The target is a DUF6881 domain-containing protein from Streptosporangiales, possibly one domain of the full protein.

Target sequence: MVWYLRVEWMQDFSEEPVDIYSEVGDDGYEVRKVEVFRDGRLQYADERREAGGTALSEAPVGSVAEIAAQEGFRPHVISEQEFEEMWTRAVAAEG

Starting nanobody binder, numbered sequentially along the chain: QVQLQESGGGLVQPGGSLRLSCAASGFTISGYRLRWYRQAPGEEREFVAFINETGSYTNYADSVKGRFTISRDNGKNTLYLQMNSLKPEDTAVYFCVAPSPYYQTSWGQGTQVTVSS

Here is the predicted structure of the unmutated complex.
């Protein structure tokens, strides 16, 4: 029921992330998130923590098809293992 | 139709204050991080301020830090920029922007701010 999403975000905002890794609940909301910035910096959030200004969205993620239909977005359904590797790196980088 | 509409711009003397509003229609701002940018004639668009999805984190360009305050009111579906101690170099068209990693970015049309004695 929980699923995992990577979105490559091609945009001109230098201060926004370029990759977003999300754990998405069965209600469509983010449960955990890692944002990857242009300089390689990682920031993360979960229900209780917002590291580096990254926060969970208060709206549903949407479907992969809806995201893919928009210019500048390349969504990928990823494995739990792929997400957990990024999560572990993000949390360790804060420490 | 997804739209952002800025208001509150105008002519003000140096040292004065303005409060810009950016009202969203066709979507709710609760799923978005929000930004203000500005662009003076003949210049590139410049970052001004950022507020994250929850409002727990804000960030500012060094040139406005301490003078400008970004805020959001999800109940009114509106983003604000309080601008104090305005200087002639703050003269620009100010744009609100709603980027998202999952939804197409929305831009406002801009509101003119002119700081002149």
């Amino acid at each position: 029921m929980v699923w995992y999403l990577r979105v490559e975000w091609m945009q001109d905002f230098s201060e926004e992330p370029v990759d977003i890794y999300s754990e998405v609940g069965d209600d469509g909301y983010e449960v955990r998130k890692v944002e990857v910035f242009r300089d390689g910096r990682l920031q993360y959030a979960d229900e209780r923590r917002e590291a580096g200004g990254t926060a969970l969205s208060e709206a549903p993620v949407g479907s992969v098809a809806e995201i893919a239909a928009q210019e500048g977005f390349r969504p990928h359904v990823i494995s739990e293992q792929e997400f957990e590797e990024m999560w572990t790196r993000a949390v360790a980088a804060e420490g | 139709q997804v739209q952002l509409q800025e208001s509150g711009g105008g002519l003000v003397q140096p040292g004065g204050s303005l409060r810009l509003s950016c009202a969203a229609s066709g979507f709710t701002i609760s799923g978005y991080r929000l930004r203000w940018y500005r662009q003076a004639p003949g210049e590139e668009r410049e970052f001004v301020a950022f507020i994250n999805e929850t409002g727990s984190y804000t960030n500012y360009a060094d040139s406005v830090k301490g003078r400008f305050t970004i805020s959001r009111d999800n109940g009114k579906n509106t983003l604000y920029l309080q601008m104090n101690s305005l200087k002639p170099e703050d003269t620009a068209v100010y744009f609100c922007v709603a980027p998202s990693p999952y939804y197409q970015t929305s831009w406002g049309q801009g509101t003119q701010v002119t700081v002149s004695s």

All structures and all effects on binding described here are computed predictions, not experimental measurements.

## Ser30 to Arg

Binder Ser30, in CDR1, makes a backbone-to-backbone hydrogen bond with Glu58 in a target loop. Changing it to Arg is predicted to be advantageous, and this mutant becomes the template for further mutations.

Arg30 keeps the backbone bond while its side chain lies against Glu58 and forms a salt bridge with it. Binder Asn74 also gains a hydrogen bond to Glu58. A long, positive side chain probably makes better use of this acidic neighbour than serine can.

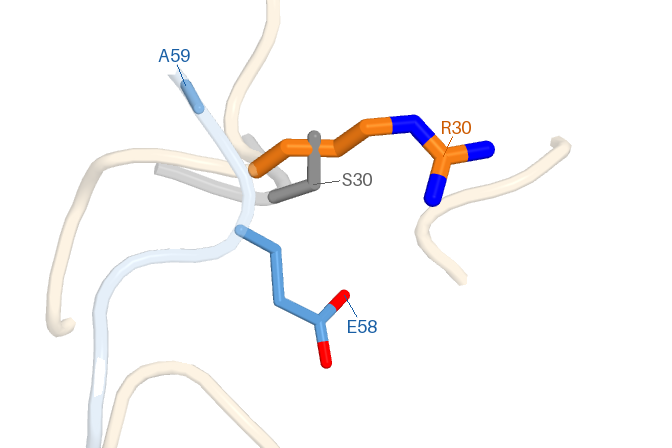
Ser30 to Arg beside target Glu58 and Ala59, with the old side chain in gray, the new one in orange and target residues in blue. Only one of the repeated predictions is pictured each time, with dashes for its possible hydrogen bonds; the text goes by what most predictions agree on, which may be fewer bonds.

## Arg33 to Thr

Binder Arg33, also in CDR1, rests on target Glu16 and forms salt bridges with target Glu16 and Glu35, although it lies near the like charge of target Lys33. Threonine here is predicted to be severely damaging.

Thr33 makes no lasting contact with the target. Pairing with the glutamates apparently outweighs any repulsion from the lysine, and a short, neutral side chain gives that up.

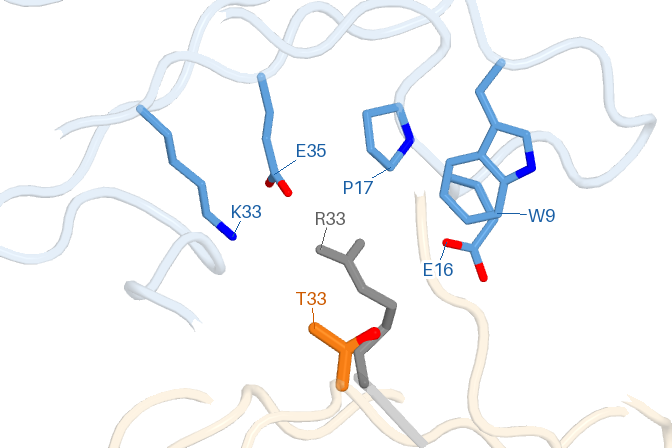
Arg33 to Thr, with target Trp9, Glu16, Lys33 and Glu35.

## Thr54 to Trp

In CDR2, binder Thr54 hydrogen-bonds to target Glu50 and sits against target Ala55 and Glu58. The mutation to Trp is predicted to be very damaging.

The mutant has no reliable modelled position on the target, so its contacts cannot be read. A large indole may simply not fit where a small hydroxyl-bearing side chain does.

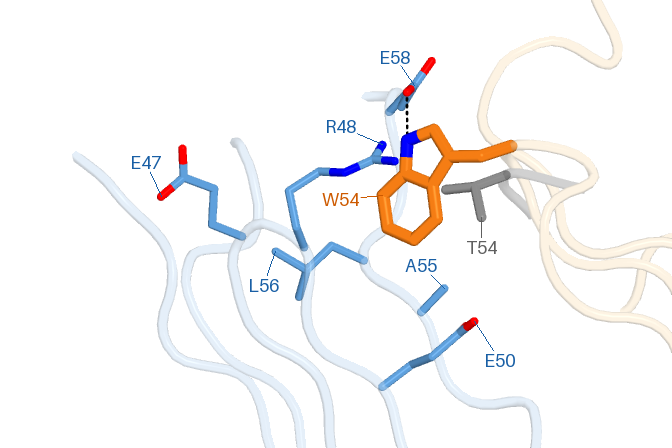
Thr54 to Trp, with target Glu50, Ala55, Leu56 and Glu58.

## Arg35 to Lys

Binder Arg35 forms salt bridges with target Glu15 and Glu16 and leans on the latter. Lysine is predicted to be advantageous, so the template now carries both Arg30 and Lys35.

Lys35 keeps its packing and salt bridge with Glu16 but loses the bridge to Glu15. The contacts alone do not explain the gain. Perhaps the slimmer side chain fits more easily while still supplying positive charge to this acidic loop.

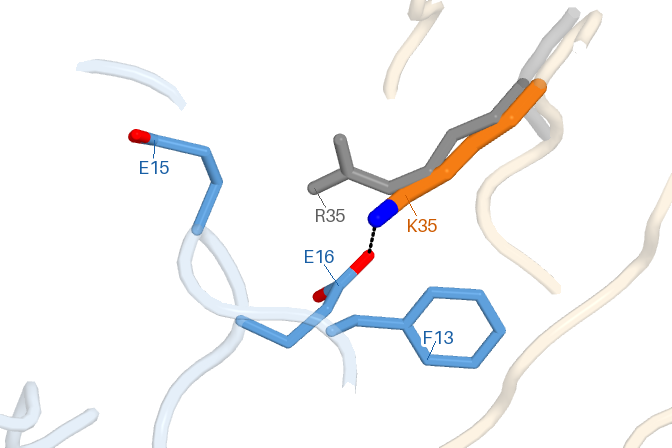
Arg35 to Lys, with target Phe13, Glu15 and Glu16.

## Arg30 to Tyr

The template's Arg30 engages target Glu58 through its backbone, side-chain packing and a salt bridge. Replacing it with Tyr is predicted to be damaging, and Arg30 stays.

Tyr30 preserves the backbone bond and the packing but cannot form the salt bridge. Since both serine and tyrosine fare worse than arginine, charge seems to contribute something that bulk does not.

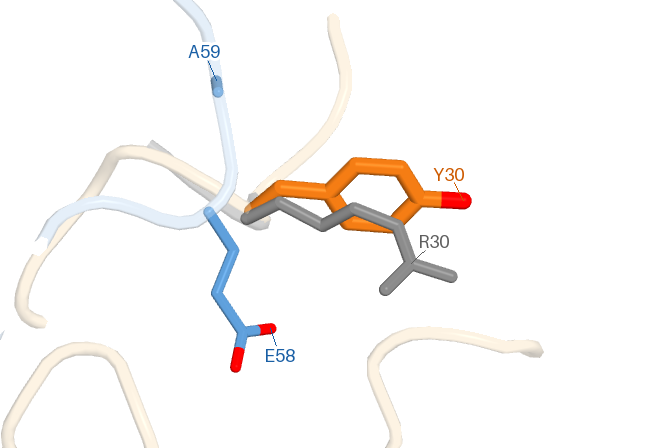
Arg30 to Tyr, with target Glu58 and Ala59.

## Gln104 to Gly

Binder Gln104, in CDR3, hydrogen-bonds through its backbone to target Gln70. A change to Gly is predicted to be damaging.

Gly104 retains that bond, so no lost contact at this position accounts for the result. Glycine allows many more backbone conformations, which may make CDR3 harder to hold in its bound shape.

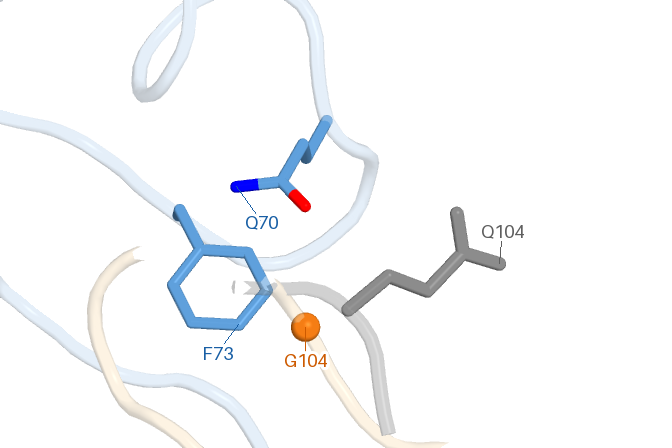
Gln104 to Gly, with target Gln70 and Phe73.

## Tyr102 to His

Binder Tyr102 reaches from CDR3 to target Leu5, Val7, Glu30 and Val61. It hydrogen-bonds to target Ser22 and Glu30, and through its backbone to Gln70. Histidine in its place is predicted to be highly damaging.

His102 touches Val61 and Ile67 and keeps the backbone bond, but loses Leu5, Val7, Ser22 and Glu30. This largely hydrophobic pocket seems to need tyrosine's longer reach, with a ring for the nonpolar walls and a hydroxyl for the polar groups.

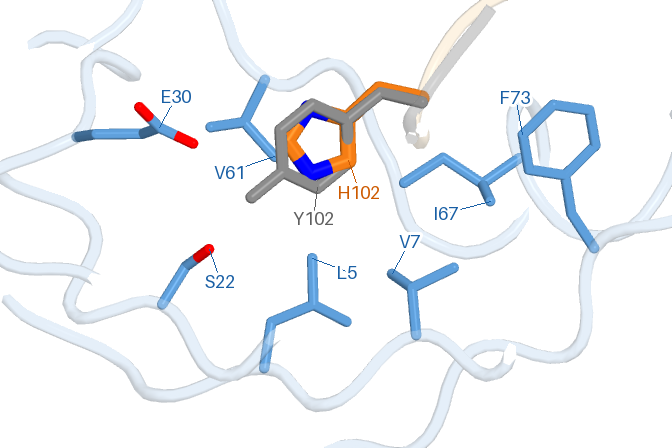
Tyr102 to His, with target Leu5, Val7, Ser22, Glu30, Val61 and Ile67.

## Arg33 to Ser

In the current template, binder Arg33 lies against target Trp9 as well as Glu16, and still pairs with target Glu16 and Glu35. The mutation to Ser is predicted to be severely damaging.

Ser33 finds no stable partner, and binder Arg30 and Asn74 lose their hydrogen bonds to target Glu58. As with threonine, the likely problem is a lack of both length and charge.

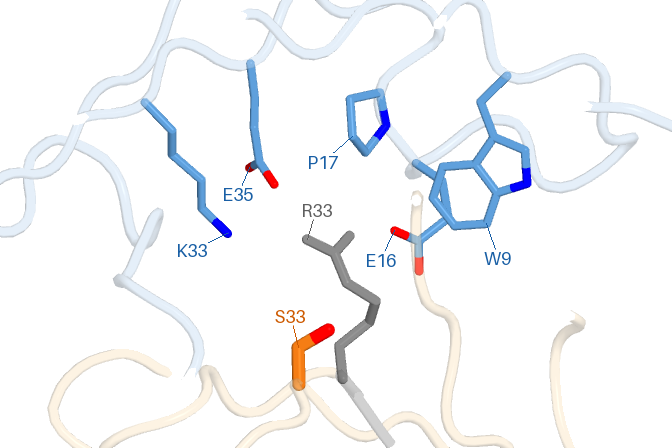
Arg33 to Ser, with target Trp9, Glu16, Lys33 and Glu35.

## Tyr57 to Leu

Binder Tyr57, in CDR2, rests on Gly53 in a target loop. Substituting Leu is predicted to be very damaging.

Leu57 has no persistent target contact. Farther away, binder Arg33 leaves target Trp9 and Arg30 loses its backbone bond to Glu58. Glycine leaves the backbone exposed, and a flat ring may cover it better than a branched side chain can.

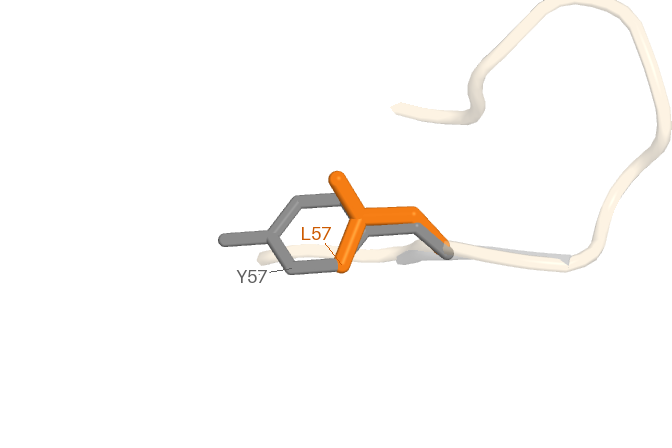
Tyr57 to Leu, with the old binder laid onto the new pose and no target residue close enough to be drawn.

## Arg33 to Thr, with Lys35 present

Threonine now replaces binder Arg33 in the template containing Lys35, where the arginine touches target Trp9 and bridges to target Glu16 and Glu35. The mutation is predicted to be damaging, though less so than on the earlier template.

This time Thr33 hydrogen-bonds to Glu16, which may soften the loss. It still cannot replace the salt bridges or the packing on Trp9, so a neutral hydrogen bond appears to be only partial compensation.

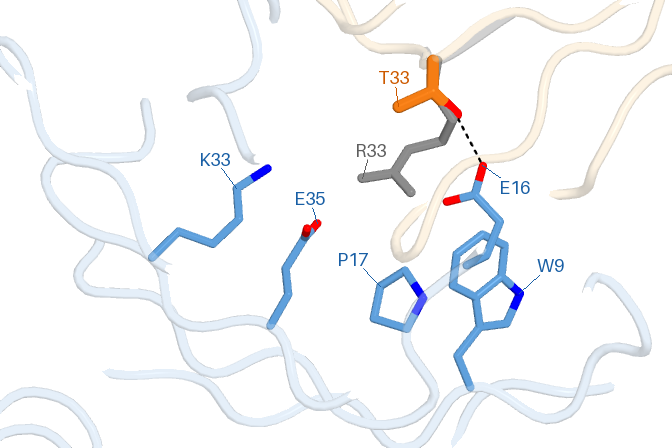
Arg33 to Thr in the Lys35 template, with target Trp9, Glu16, Lys33 and Glu35.

## Pro101 to Met

Binder Pro101, in CDR3, sits against Trp9 and Ile20 on the target's strands. Methionine at this position is predicted to be extremely damaging.

No trustworthy arrangement of the complex emerges. Both residues are nonpolar, so hydrophobicity is evidently not enough. Proline's compact ring may fit this surface while also fixing the backbone just before Tyr102.

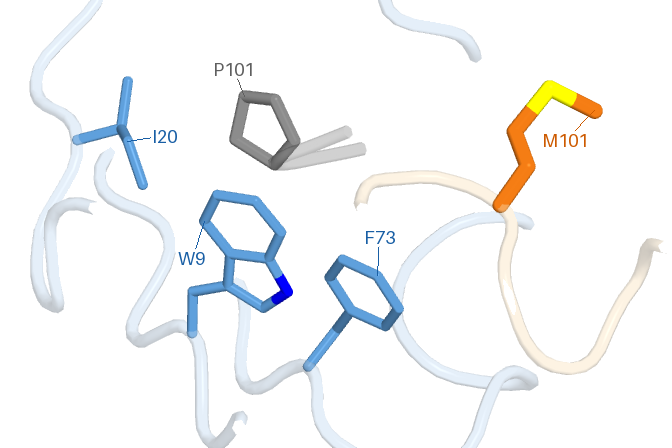
Pro101 to Met, with the mutant laid onto the earlier design's pose beside target Trp9, Ile20 and Phe73.

## Thr105 to Val

Binder Thr105, late in CDR3, touches target Phe13. Exchanging it for Val, which has nearly the same shape, is predicted to be highly damaging.

Val105 does not stay in contact with the target, and binder Arg33 loses its packing on Trp9 and Glu16. This is unexpected for a nonpolar residue offered to an aromatic ring. The threonine hydroxyl may support the loop's conformation, although the interface contacts do not establish that.

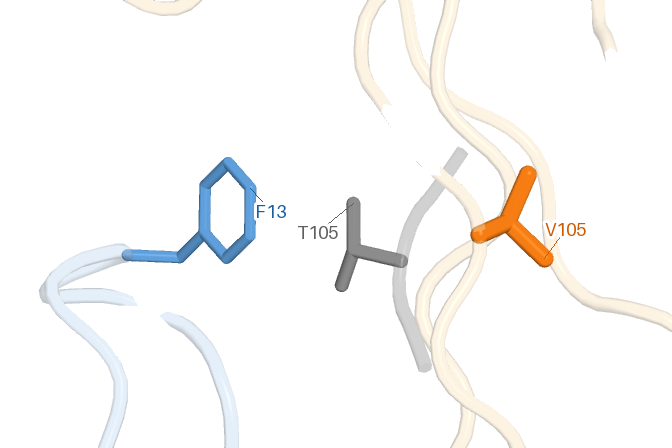
Thr105 to Val, with target Phe13.

## Tyr103 to Met

Binder Tyr103, in CDR3, hydrogen-bonds to the backbone of target Pro60. The change to Met is predicted to be strongly damaging.

Met103 only grazes target Gln70 and Phe73, and the bond to Pro60 is gone. Binder Arg30 and Arg33 also lose contacts, suggesting that the tyrosine helps seat the whole binder. Methionine has no hydroxyl to take over that role.

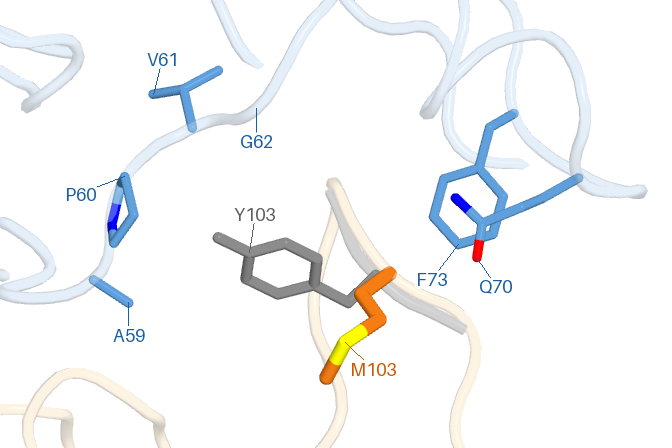
Tyr103 to Met, with target Pro60, Val61, Gln70 and Phe73.

## Tyr57 to Asn

Here binder Tyr57, which covers target Gly53, becomes Asn. This is predicted to be damaging, though less severely than leucine.

Asn57 forms no consistent contact, and nearby binder Thr54 loses its hydrogen bond to target Glu50. The small amide probably cannot stand in for the ring. Nothing it touches explains why it fares better than leucine.

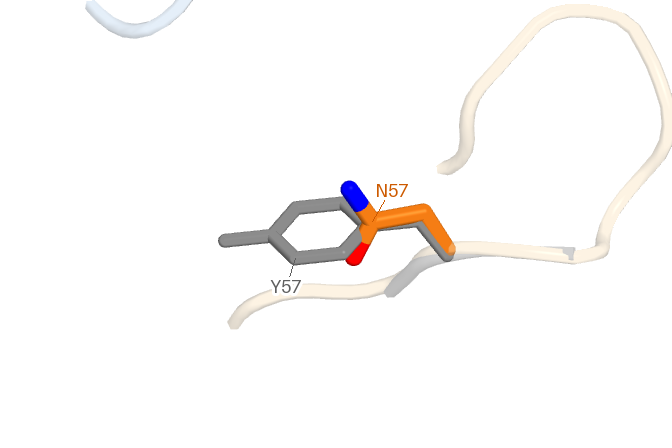
Tyr57 to Asn, with the old binder laid onto the new pose and no target residue near enough to be drawn.

## Tyr57 to Thr

Threonine next replaces binder Tyr57 opposite target Gly53. The mutation is predicted to be very damaging.

Thr57 also fails to engage the target, and binder Arg30 and Arg33 lose the same contacts as with leucine. Nonpolar and polar replacements all leave Gly53, which points to the size and flat face of tyrosine as the useful features.

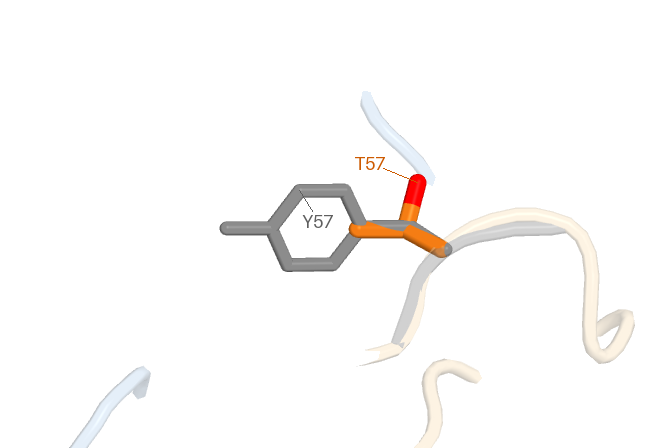
Tyr57 to Thr, with the old binder laid onto the new pose and no target residue within drawing range.

## Tyr103 to Ser

Binder Tyr103, the hydrogen-bond partner of the target's Pro60 backbone, is changed to Ser. Serine is predicted to be severely damaging.

Like methionine, Ser103 merely brushes target Gln70 and Phe73 and makes no bond to Pro60. A hydroxyl alone seems insufficient without the long, rigid ring that positions it.

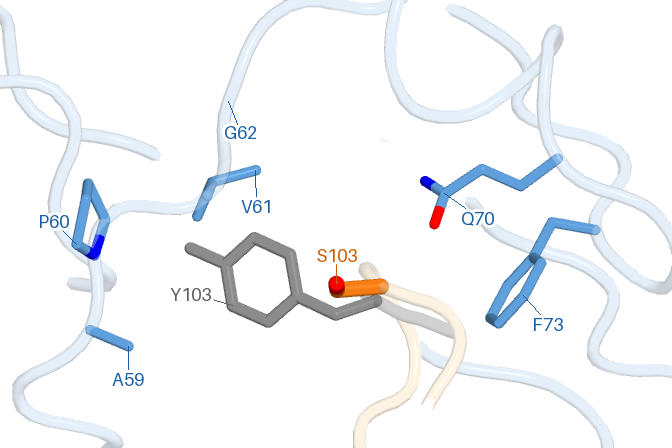
Tyr103 to Ser, with target Pro60, Val61, Gln70 and Phe73.

## Pro99 to Ala

Binder Pro99, early in CDR3, lies against target Trp9 and Phe13. Alanine is predicted to be advantageous, and Ala99 joins Arg30 and Lys35 in the template.

Ala99 touches only Trp9. Meanwhile, binder Lys35 gains contact with target Phe13 and framework Phe47 with target Glu15, although Arg30 loses its salt bridge to Glu58. The smaller, less constrained residue may let this part of the binder settle more comfortably against the target's loop.

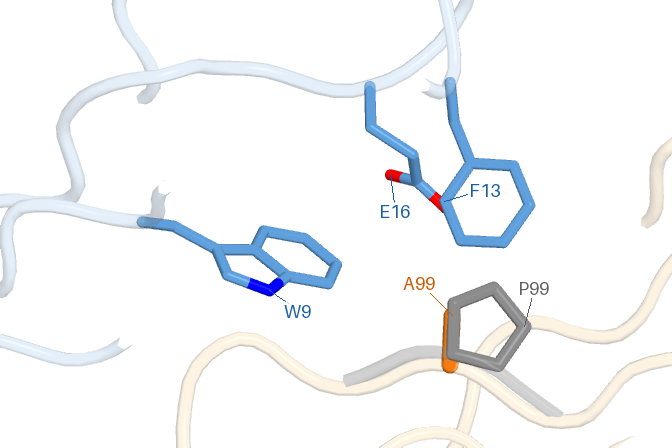
Pro99 to Ala, with target Trp9, Phe13 and Glu16.

## Tyr102 to Asn

In this template, binder Tyr102 contacts target Leu5, Val7, Glu30, Val61 and Ile67 and keeps its hydrogen bonds to Ser22, Glu30 and Gln70. Mutation to Asn is predicted to be extremely damaging.

The mutant cannot be placed on the target with confidence. Asparagine is smaller than histidine and has no ring, so it presumably also fails to fill the pocket or reach its polar groups.

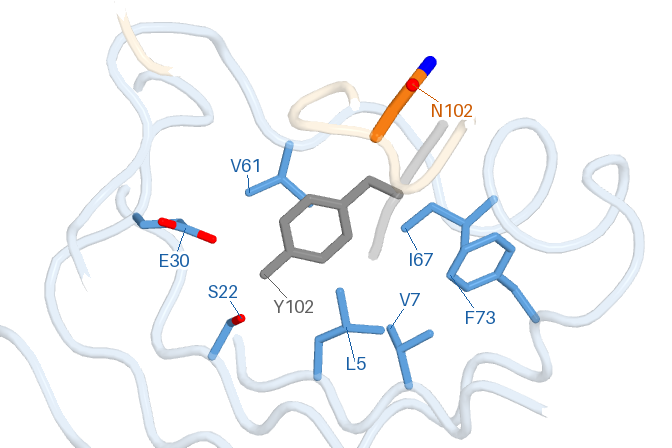
Tyr102 to Asn, with target Leu5, Val7, Ser22, Glu30, Val61 and Ile67.

## The resulting design

The best design combines Ser30 to Arg, Arg35 to Lys and Pro99 to Ala. It is predicted to bind far better than the starting nanobody, with a confidently modelled interface in which Lys35 forms salt bridges to both target Glu15 and Glu16.

Final sequence: QVQLQESGGGLVQPGGSLRLSCAASGFTIRGYRLKWYRQAPGEEREFVAFINETGSYTNYADSVKGRFTISRDNGKNTLYLQMNSLKPEDTAVYFCVAASPYYQTSWGQGTQVTVSS

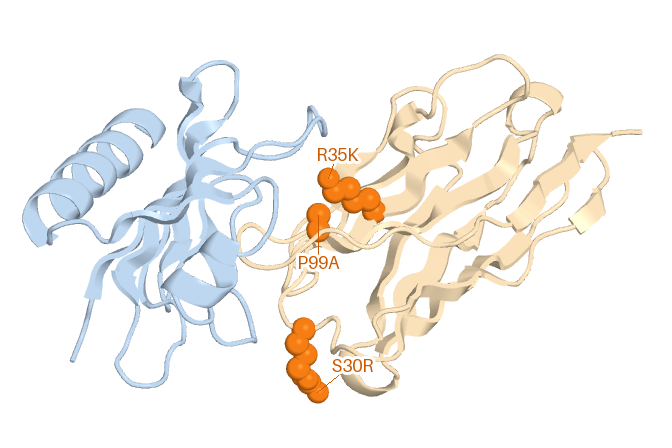
The whole final complex, with the target in pale blue, the binder in pale orange and the side chains that differ from the start as orange spheres.

The predictions favor a CDR3 with tyrosine at 102 to fill the pocket around target Leu5, Val7 and Val61, and tyrosine at 103 to reach the target's Pro60 backbone. Beside target Trp9, they prefer proline at binder position 101 but the smaller alanine at 99. Binder Thr105 is worth keeping next to target Phe13, which binder Tyr37, Val97 and Trp107 also contact, though these were not varied.

Facing the target's glutamates, the predictions favor long, positive side chains at binder positions 30, 33 and 35. Arg33 appears especially important, whereas Arg30's salt bridge is absent from the final model. In CDR2, they favor the small, polar Thr54 near target Glu50 and the aromatic Tyr57 over target Gly53.

The changes to avoid, by these predictions, are replacing the tyrosines at binder positions 57, 102 and 103 with smaller residues, removing charge at 30 or 33, adding bulk at 54 or 101, introducing glycine at 104 and removing the hydroxyl at 105.